User: An aspartate on one helix of an acyl carrier protein from Actinomycetes is the focal point of this site, with arginines and a tyrosine from a nanobody converging on it. That protein is the target, and the nanobody is the binder.

Target sequence: MTTVSLDTIADDLRDPSLQLESALEGLDITEATSLTHDLQMDSLALVDFIVFLEGKYDISVADERLASIDTIGDVVALVNDLVAGGESLVNG

Starting nanobody: DVQLQASGGGSVQAGGSLRLSCVASQNLRSFYSLGWYRQVPGSQRERVALIYKGIIGLAGSVEGRFTISRDNAKNSIYLQMNNLKPEDSAVYYCRAVRRNDYWGQGTQVTVSS

Predicted starting complex, target first:
């Protein structure tokens, strides 16, 4: 299982379906980069991004976790948590 | 294969209402997200409204005026547009998302001042 890096998520933001080209111009993506303030995502753009991530990484994001996502760092942590799930319970 | 058929567009005076419909060729429950977009020639498609896991989102510019809904029995998605403004004039596209994006052919909305 490969850990998803900040750089991988930053590359994902460049996908044309997310329509972030203008917001990304001249912007250095860090873990502190805010989805709403720095990337100027409104609620619809955020949901589109989550749907994109669910499809790409074959994960399902619980409704409760959507409200806690603020930065790219939050996204990286979320994706890695969901991709890594489940295996430890078998031998615990 | 998924097909989406959009309809309900037309010409209306400012302040008027229209209801757009989009019929899917497959069960709506199979999609992660359902929504409406609009496009003015020469611009990118703009997100208008979507349904995602029972959550409804609306663009700020249409909040309070537009309502998105679905009828699973008719495999249909609707956009109720009230208090229309000239800046709402566009081709409106319905979208359904599973692992792939599926788009309707569009329906023209024209709002005269």
């Amino acid at each position: 299982m490969t850990t998803v890096s900040l750089d991988t998520i930053a590359d994902d933001l460049r996908d044309p379906s997310l329509q972030l080209e203008s917001a990304l111009e001249g912007l250095d993506i860090t873990e502190a980069t805010s989805l709403t303030h720095d990337l100027q995502m409104d609620s619809l753009a955020l949901v589109d991004f989550i749907v994109f991530l669910e499809g790409k990484y074959d994960i399902s994001v619980a409704d409760e976790r959507l409200a806690s996502i603020d930065t790219i760092g939050d996204v990286v942590a979320l994706v890695n948590d969901l991709v890594a799930g489940g295996e430890s319970l078998v031998n615990g | 294969d998924v097909q989406l058929q959009a309809s309900g567009g037309g010409s209306v005076q400012a302040g008027g209402s229209l209801r757009l419909s989009c019929v899917a060729s497959q069960n709506l429950r199979s999609f992660y997200s359902l929504g409406w977009y609009r496009q003015v020639p020469g611009s990118q498609r703009e997100r208008v409204a979507l349904i995602y896991k029972g959550i409804i989102g609306l663009a700020g510019s249409v909040e309070g005026r537009f309502t998105i809904s679905r009828d699973n029995a008719k495999n249909s998605i609707y956009l109720q547009m009230n208090n229309l403004k000239p800046e709402d004039s566009a081709v409106y596209y319905c979208r359904a998302v599973r692992r792939n994006d599926y788009w309707g052919q569009g329906t023209q909305v024209t709002v005269s001042s």

Numbering runs sequentially along each chain, with no antibody scheme. How do the two meet?

Advisor: All structures and outcomes here are computed, and none has been checked by experiment. That aspartate, target D48, forms salt bridges with binder R47 and R95 and a hydrogen bond with binder Y37. Its helix also presents hydrophobic L44, V47 and V51, then acidic E54, which binder Y52 and K53 both reach. Each step is compared with the baseline, the best design so far.

User: Does G57L, in CDR2, weaken the interaction?

Advisor: No, the predicted interaction tightens, and G57L enters the baseline. Glycine only grazes target L44, whereas leucine rests against both L44 and V47. Covering this hydrophobic patch probably accounts for the gain.

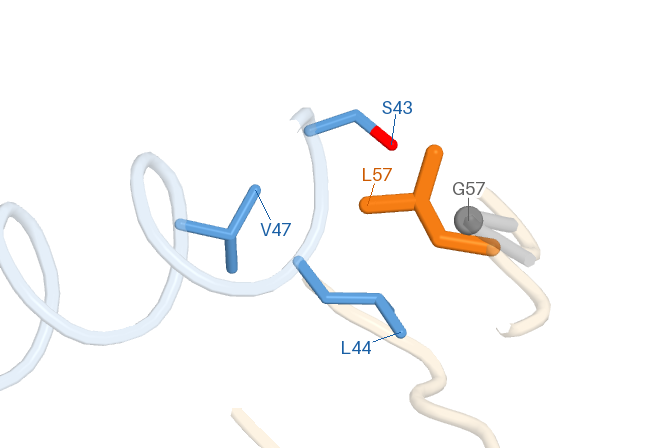
G57L beside target S43, L44 and V47, with the old side chain gray, the new one orange and target residues blue. Dashes in these pictures mark polar contacts in a single prediction; some don't hold up in repeat predictions, and the text doesn't count them.

User: Determine whether binding rises after L58Y, next door.

Advisor: No, predicted binding stays about flat, so the baseline keeps L58. Either side chain merely brushes target L44, suggesting that the ring has little to cover. Binder L57 picks up target S43, without evident benefit.

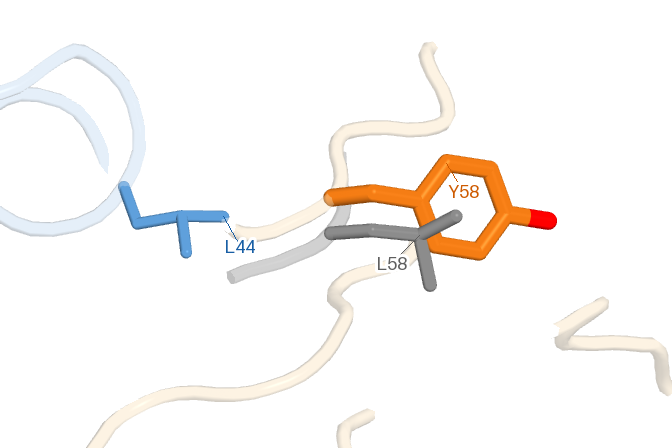
L58Y with target L44.

User: In which direction does Y52T, also in CDR2, push binding?

Advisor: Sharply downward in the prediction, and the baseline stands. Tyrosine lies against target V47, V51, E54 and L66 and hydrogen-bonds to E54. With threonine, no reliable binding arrangement emerges. It is probably too short to span these residues.

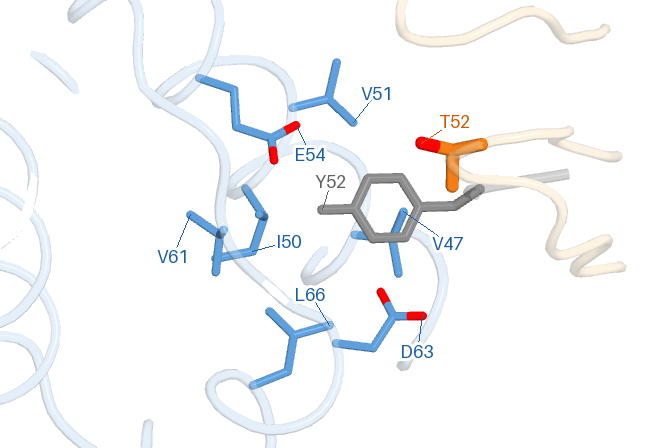
Y52T amid target V47, V51, E54 and L66.

User: Good or bad for binding: Y32R, in CDR1?

Advisor: Good, as modelled, and it joins the baseline. The tyrosine has no lasting contact, while arginine lies along target V51 and E54, forms a salt bridge with E54 and hydrogen-bonds to the I59 backbone. A long, positive side chain seems to suit this acidic edge. Elsewhere, binder L57 gains target S43, and binder K53 loses its bond to target S60.

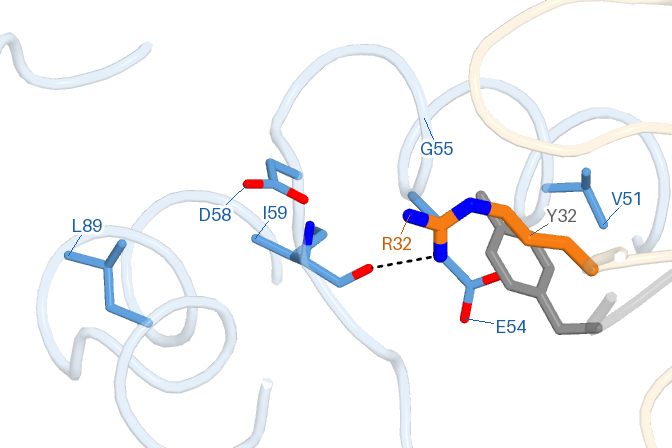
Y32R near target V51, E54, D58 and I59.

User: Do Y52P and L58R together weaken the interaction?

Advisor: Yes, the predicted interaction is far weaker, and both are dropped. Proline retains target V47 but gives up V51 and E54, while R58 only skims L44, as leucine does. Binder R32 also trades its V51 contact and E54 salt bridge for a bridge to target D58. Proline is the likelier cause, though this step cannot separate the two.

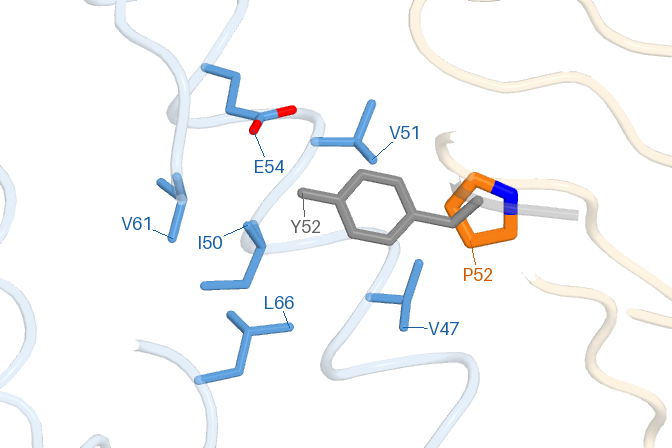
Y52P with target V47, V51 and E54.

User: Determine whether binding rises after S33A, in CDR1.

Advisor: No, it is predicted to fall, so S33 stays. Both residues touch target V51. Binder R32 loses its own V51 contact, while K53 regains target S60. The serine hydroxyl may help position the loop, but the contacts give no clear explanation.

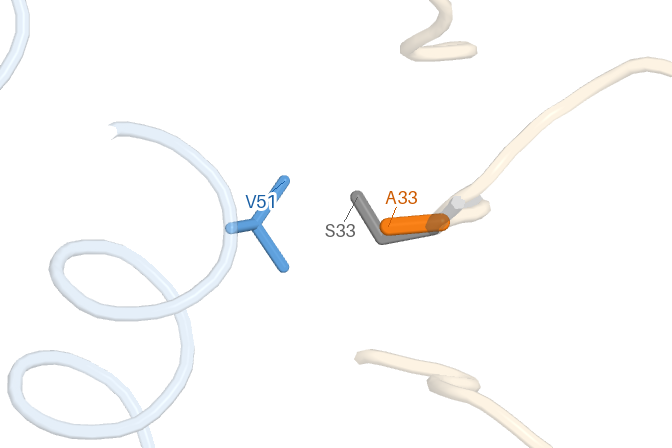
S33A next to target V51.

User: In which direction does Y52R push binding?

Advisor: Upward, by the prediction, and R52 goes into the baseline. Like tyrosine, arginine covers target V47 and V51, but it forms salt bridges with E54 and D63 and bonds to the V61 backbone. Its hydrocarbon stem and charged tip appear to match a hydrophobic patch bordered by acids. Binder R32 gives up V51 and its E54 bridge to pair with target D58, and K53 recovers target S60.

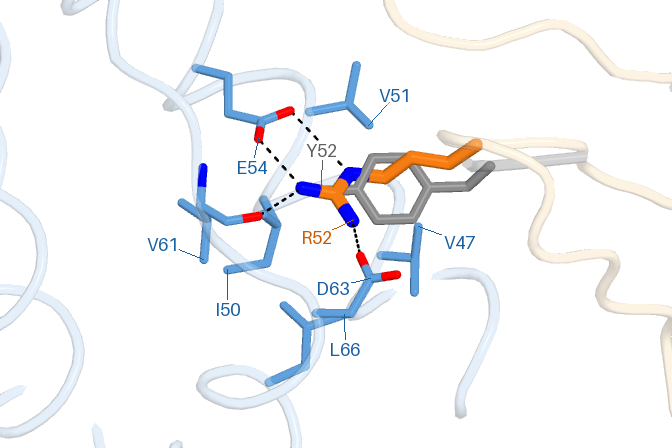
Y52R among target V47, V51, E54, V61 and D63.

User: Good or bad for binding: R52L with R95K, in CDR3?

Advisor: Very bad, computationally, and neither is kept. No dependable complex is predicted. Leucine cannot make the salt bridges of R52 to target E54 and D63, and lysine may reproduce the bridge from R95 to target D48 poorly. Either change, or both, could be responsible.

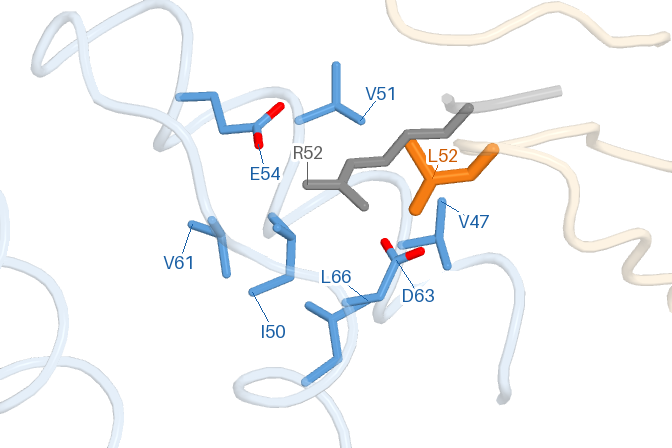
R52L with target V47, V51, E54 and D63.

User: Does S30I, in CDR1, weaken the interaction?

Advisor: No, the modelled interaction is essentially unaffected, and the baseline keeps serine. Neither residue makes steady contact with the target, so the added hydrophobic surface presumably goes unused.

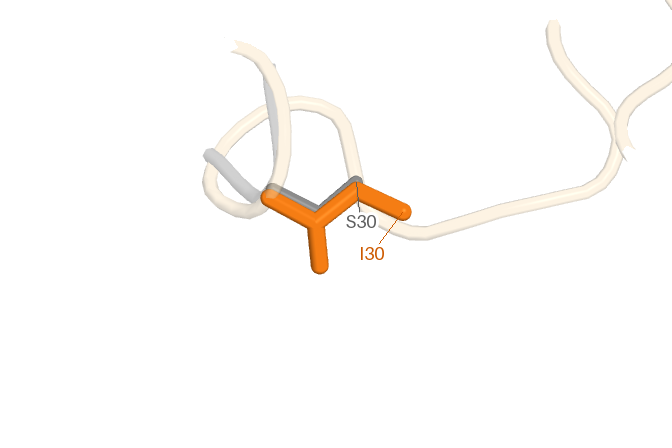
S30I, with no target residue near enough to draw.

User: Determine whether binding rises after S33N.

Advisor: No, predicted binding falls steeply, and the change is discarded. Asparagine keeps the contact with target V51 and even adds a hydrogen bond to D48, so the contacts do not explain the loss. Since alanine also does worse, this position may need both the small size and the hydroxyl of serine.

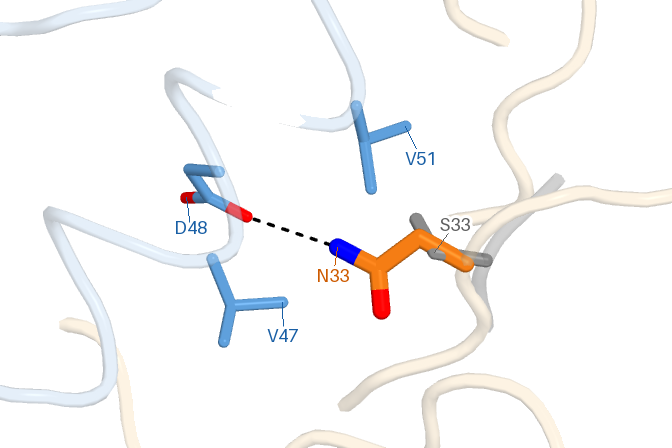
S33N near target V47, D48 and V51.

User: In which direction do I55G and A59V, both around CDR2, push binding?

Advisor: Nowhere; predicted binding stays put, as does the baseline. Glycine loses the contact that isoleucine makes with target D63, while valine sits more fully against target L44 than alanine does. The effects may cancel, or both may be small.

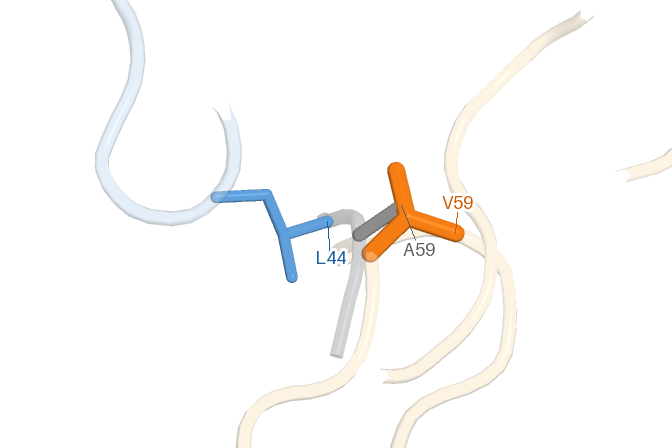
A59V beside target L44.

User: Good or bad for binding: R52H?

Advisor: Bad, in the prediction, so R52 remains. Histidine still covers target V47 and V51 and hydrogen-bonds to E54, but the salt bridges and the V61 backbone bond disappear. Binder R32 also loses a bond to the E54 backbone. Shorter and mostly uncharged, histidine seems a poorer match for these acids.

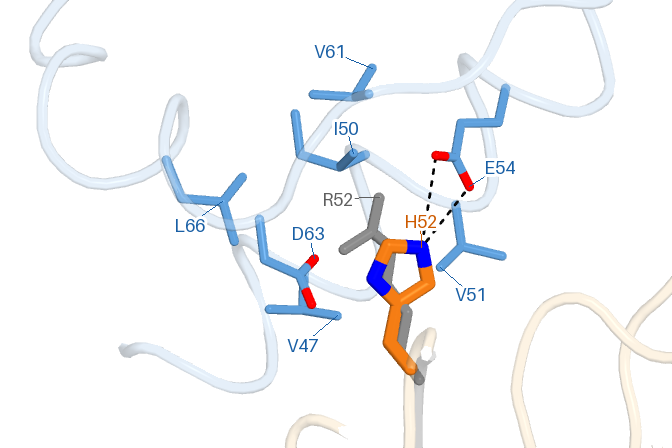
R52H with target V47, V51, E54, V61 and D63.

User: Does A59V paired with D101Q, in CDR3, weaken the interaction?

Advisor: No, it is predicted to tighten, and both changes enter the baseline. The contacts reveal little: V59 only grazes target D42 and L44, and position 101 skims target S17 before and after. Removing a negative charge could help against an acidic target, but neither change appears alone, so neither can take the credit.

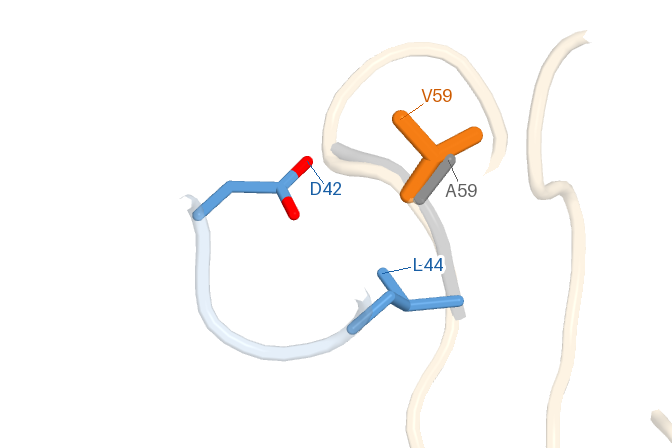
A59V near target D42 and L44.

User: Determine whether binding rises after R52G.

Advisor: No, computed binding falls, and the baseline holds. Glycine just brushes target V47 and loses the other contacts of arginine. Binder R32 moves onto target V51, and K53 reaches target V47 and I50 while losing S60. These neighbors may partly fill the gap, softening the loss.

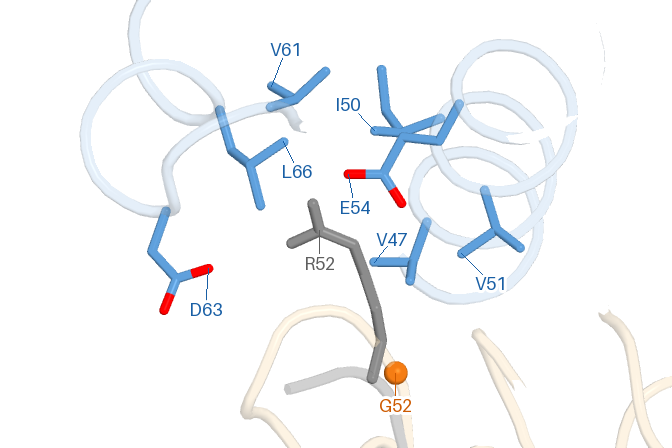
R52G amid target V47, I50, V51, E54 and D63.

User: In which direction does K53R, in CDR2, push binding?

Advisor: Neither way in the prediction, so the baseline retains lysine. Both residues hydrogen-bond to target S60 and the V61 backbone, and the salt bridge switches from E54 to D63. Either acid seems an adequate partner.

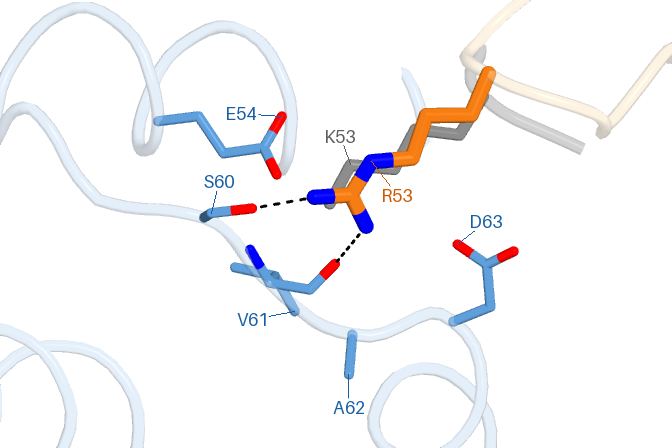
K53R with target E54, S60, V61 and D63.

User: Good or bad for binding: K53F with V97L, in CDR3?

Advisor: Very bad, as predicted, and both are left out. Phenylalanine leans against target D63 but loses the polar links to E54, S60 and V61, while L97 touches target V51 just as valine does. Binder R32 also loses its bridge to target D58 and its E54 backbone bond. The missing lysine is a plausible cause, although the larger leucine could contribute.

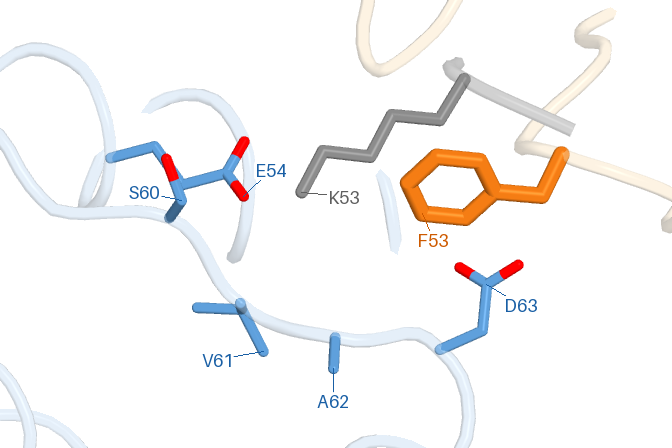
K53F beside target E54, S60, V61 and D63.

User: Does L57Y weaken the interaction?

Advisor: No, the predicted interaction is about the same, and leucine stays in the baseline. Tyrosine covers target L44 and V47 but loses S43, while binder L50 gains target L44. Either bulky side chain appears able to cover this patch.

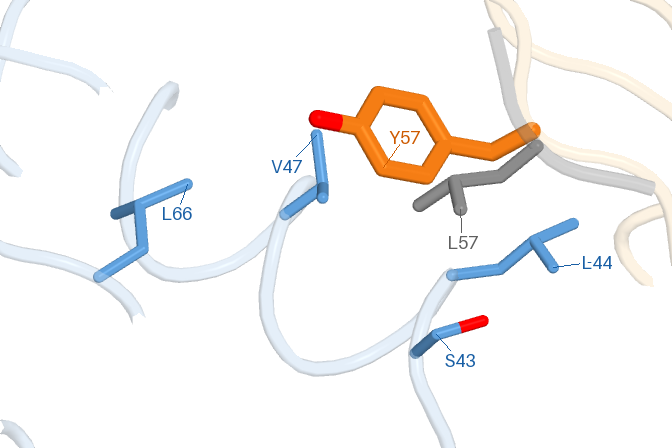
L57Y with target S43, L44 and V47.

User: Which design comes out best overall?

Advisor: The one carrying Y32R, Y52R, G57L, A59V and D101Q. Its predicted binding is far better than that of the starting nanobody, and its interface is modelled with confidence.

Final nanobody: DVQLQASGGGSVQAGGSLRLSCVASQNLRSFRSLGWYRQVPGSQRERVALIRKGIILLVGSVEGRFTISRDNAKNSIYLQMNNLKPEDSAVYYCRAVRRNQYWGQGTQVTVSS

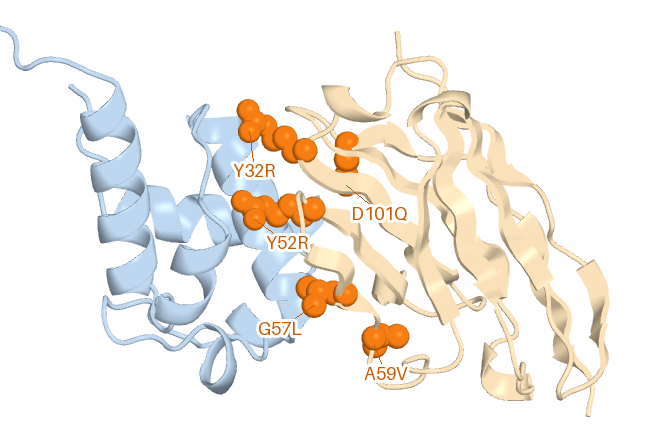
The final complex, with the target pale blue, the binder pale orange and side chains that differ from the start as orange spheres.

User: What does this target want from a binder?

Advisor: The predictions favor hydrophobic cover for target L44, V47 and V51, surrounded by positive side chains that meet its acids. At binder position 52, arginine does best, apparently because it spans V47 and V51 and reaches E54 and D63. Position 32 favors arginine over tyrosine near target E54 and D58. Position 53 accepts lysine or arginine, and position 57 takes leucine or tyrosine over L44 and V47. Position 33 prefers serine beside V51. Binder R47 and R95 hold target D48 in both the starting and final designs, though neither is varied alone.

The predictions argue against threonine, glycine or histidine at binder position 52, and against alanine or asparagine at 33. Proline or leucine at 52 and phenylalanine at 53 also look risky, although each appears only alongside another change. Extra bulk at 30 or 58, where the binder hardly meets the target, brings no predicted gain.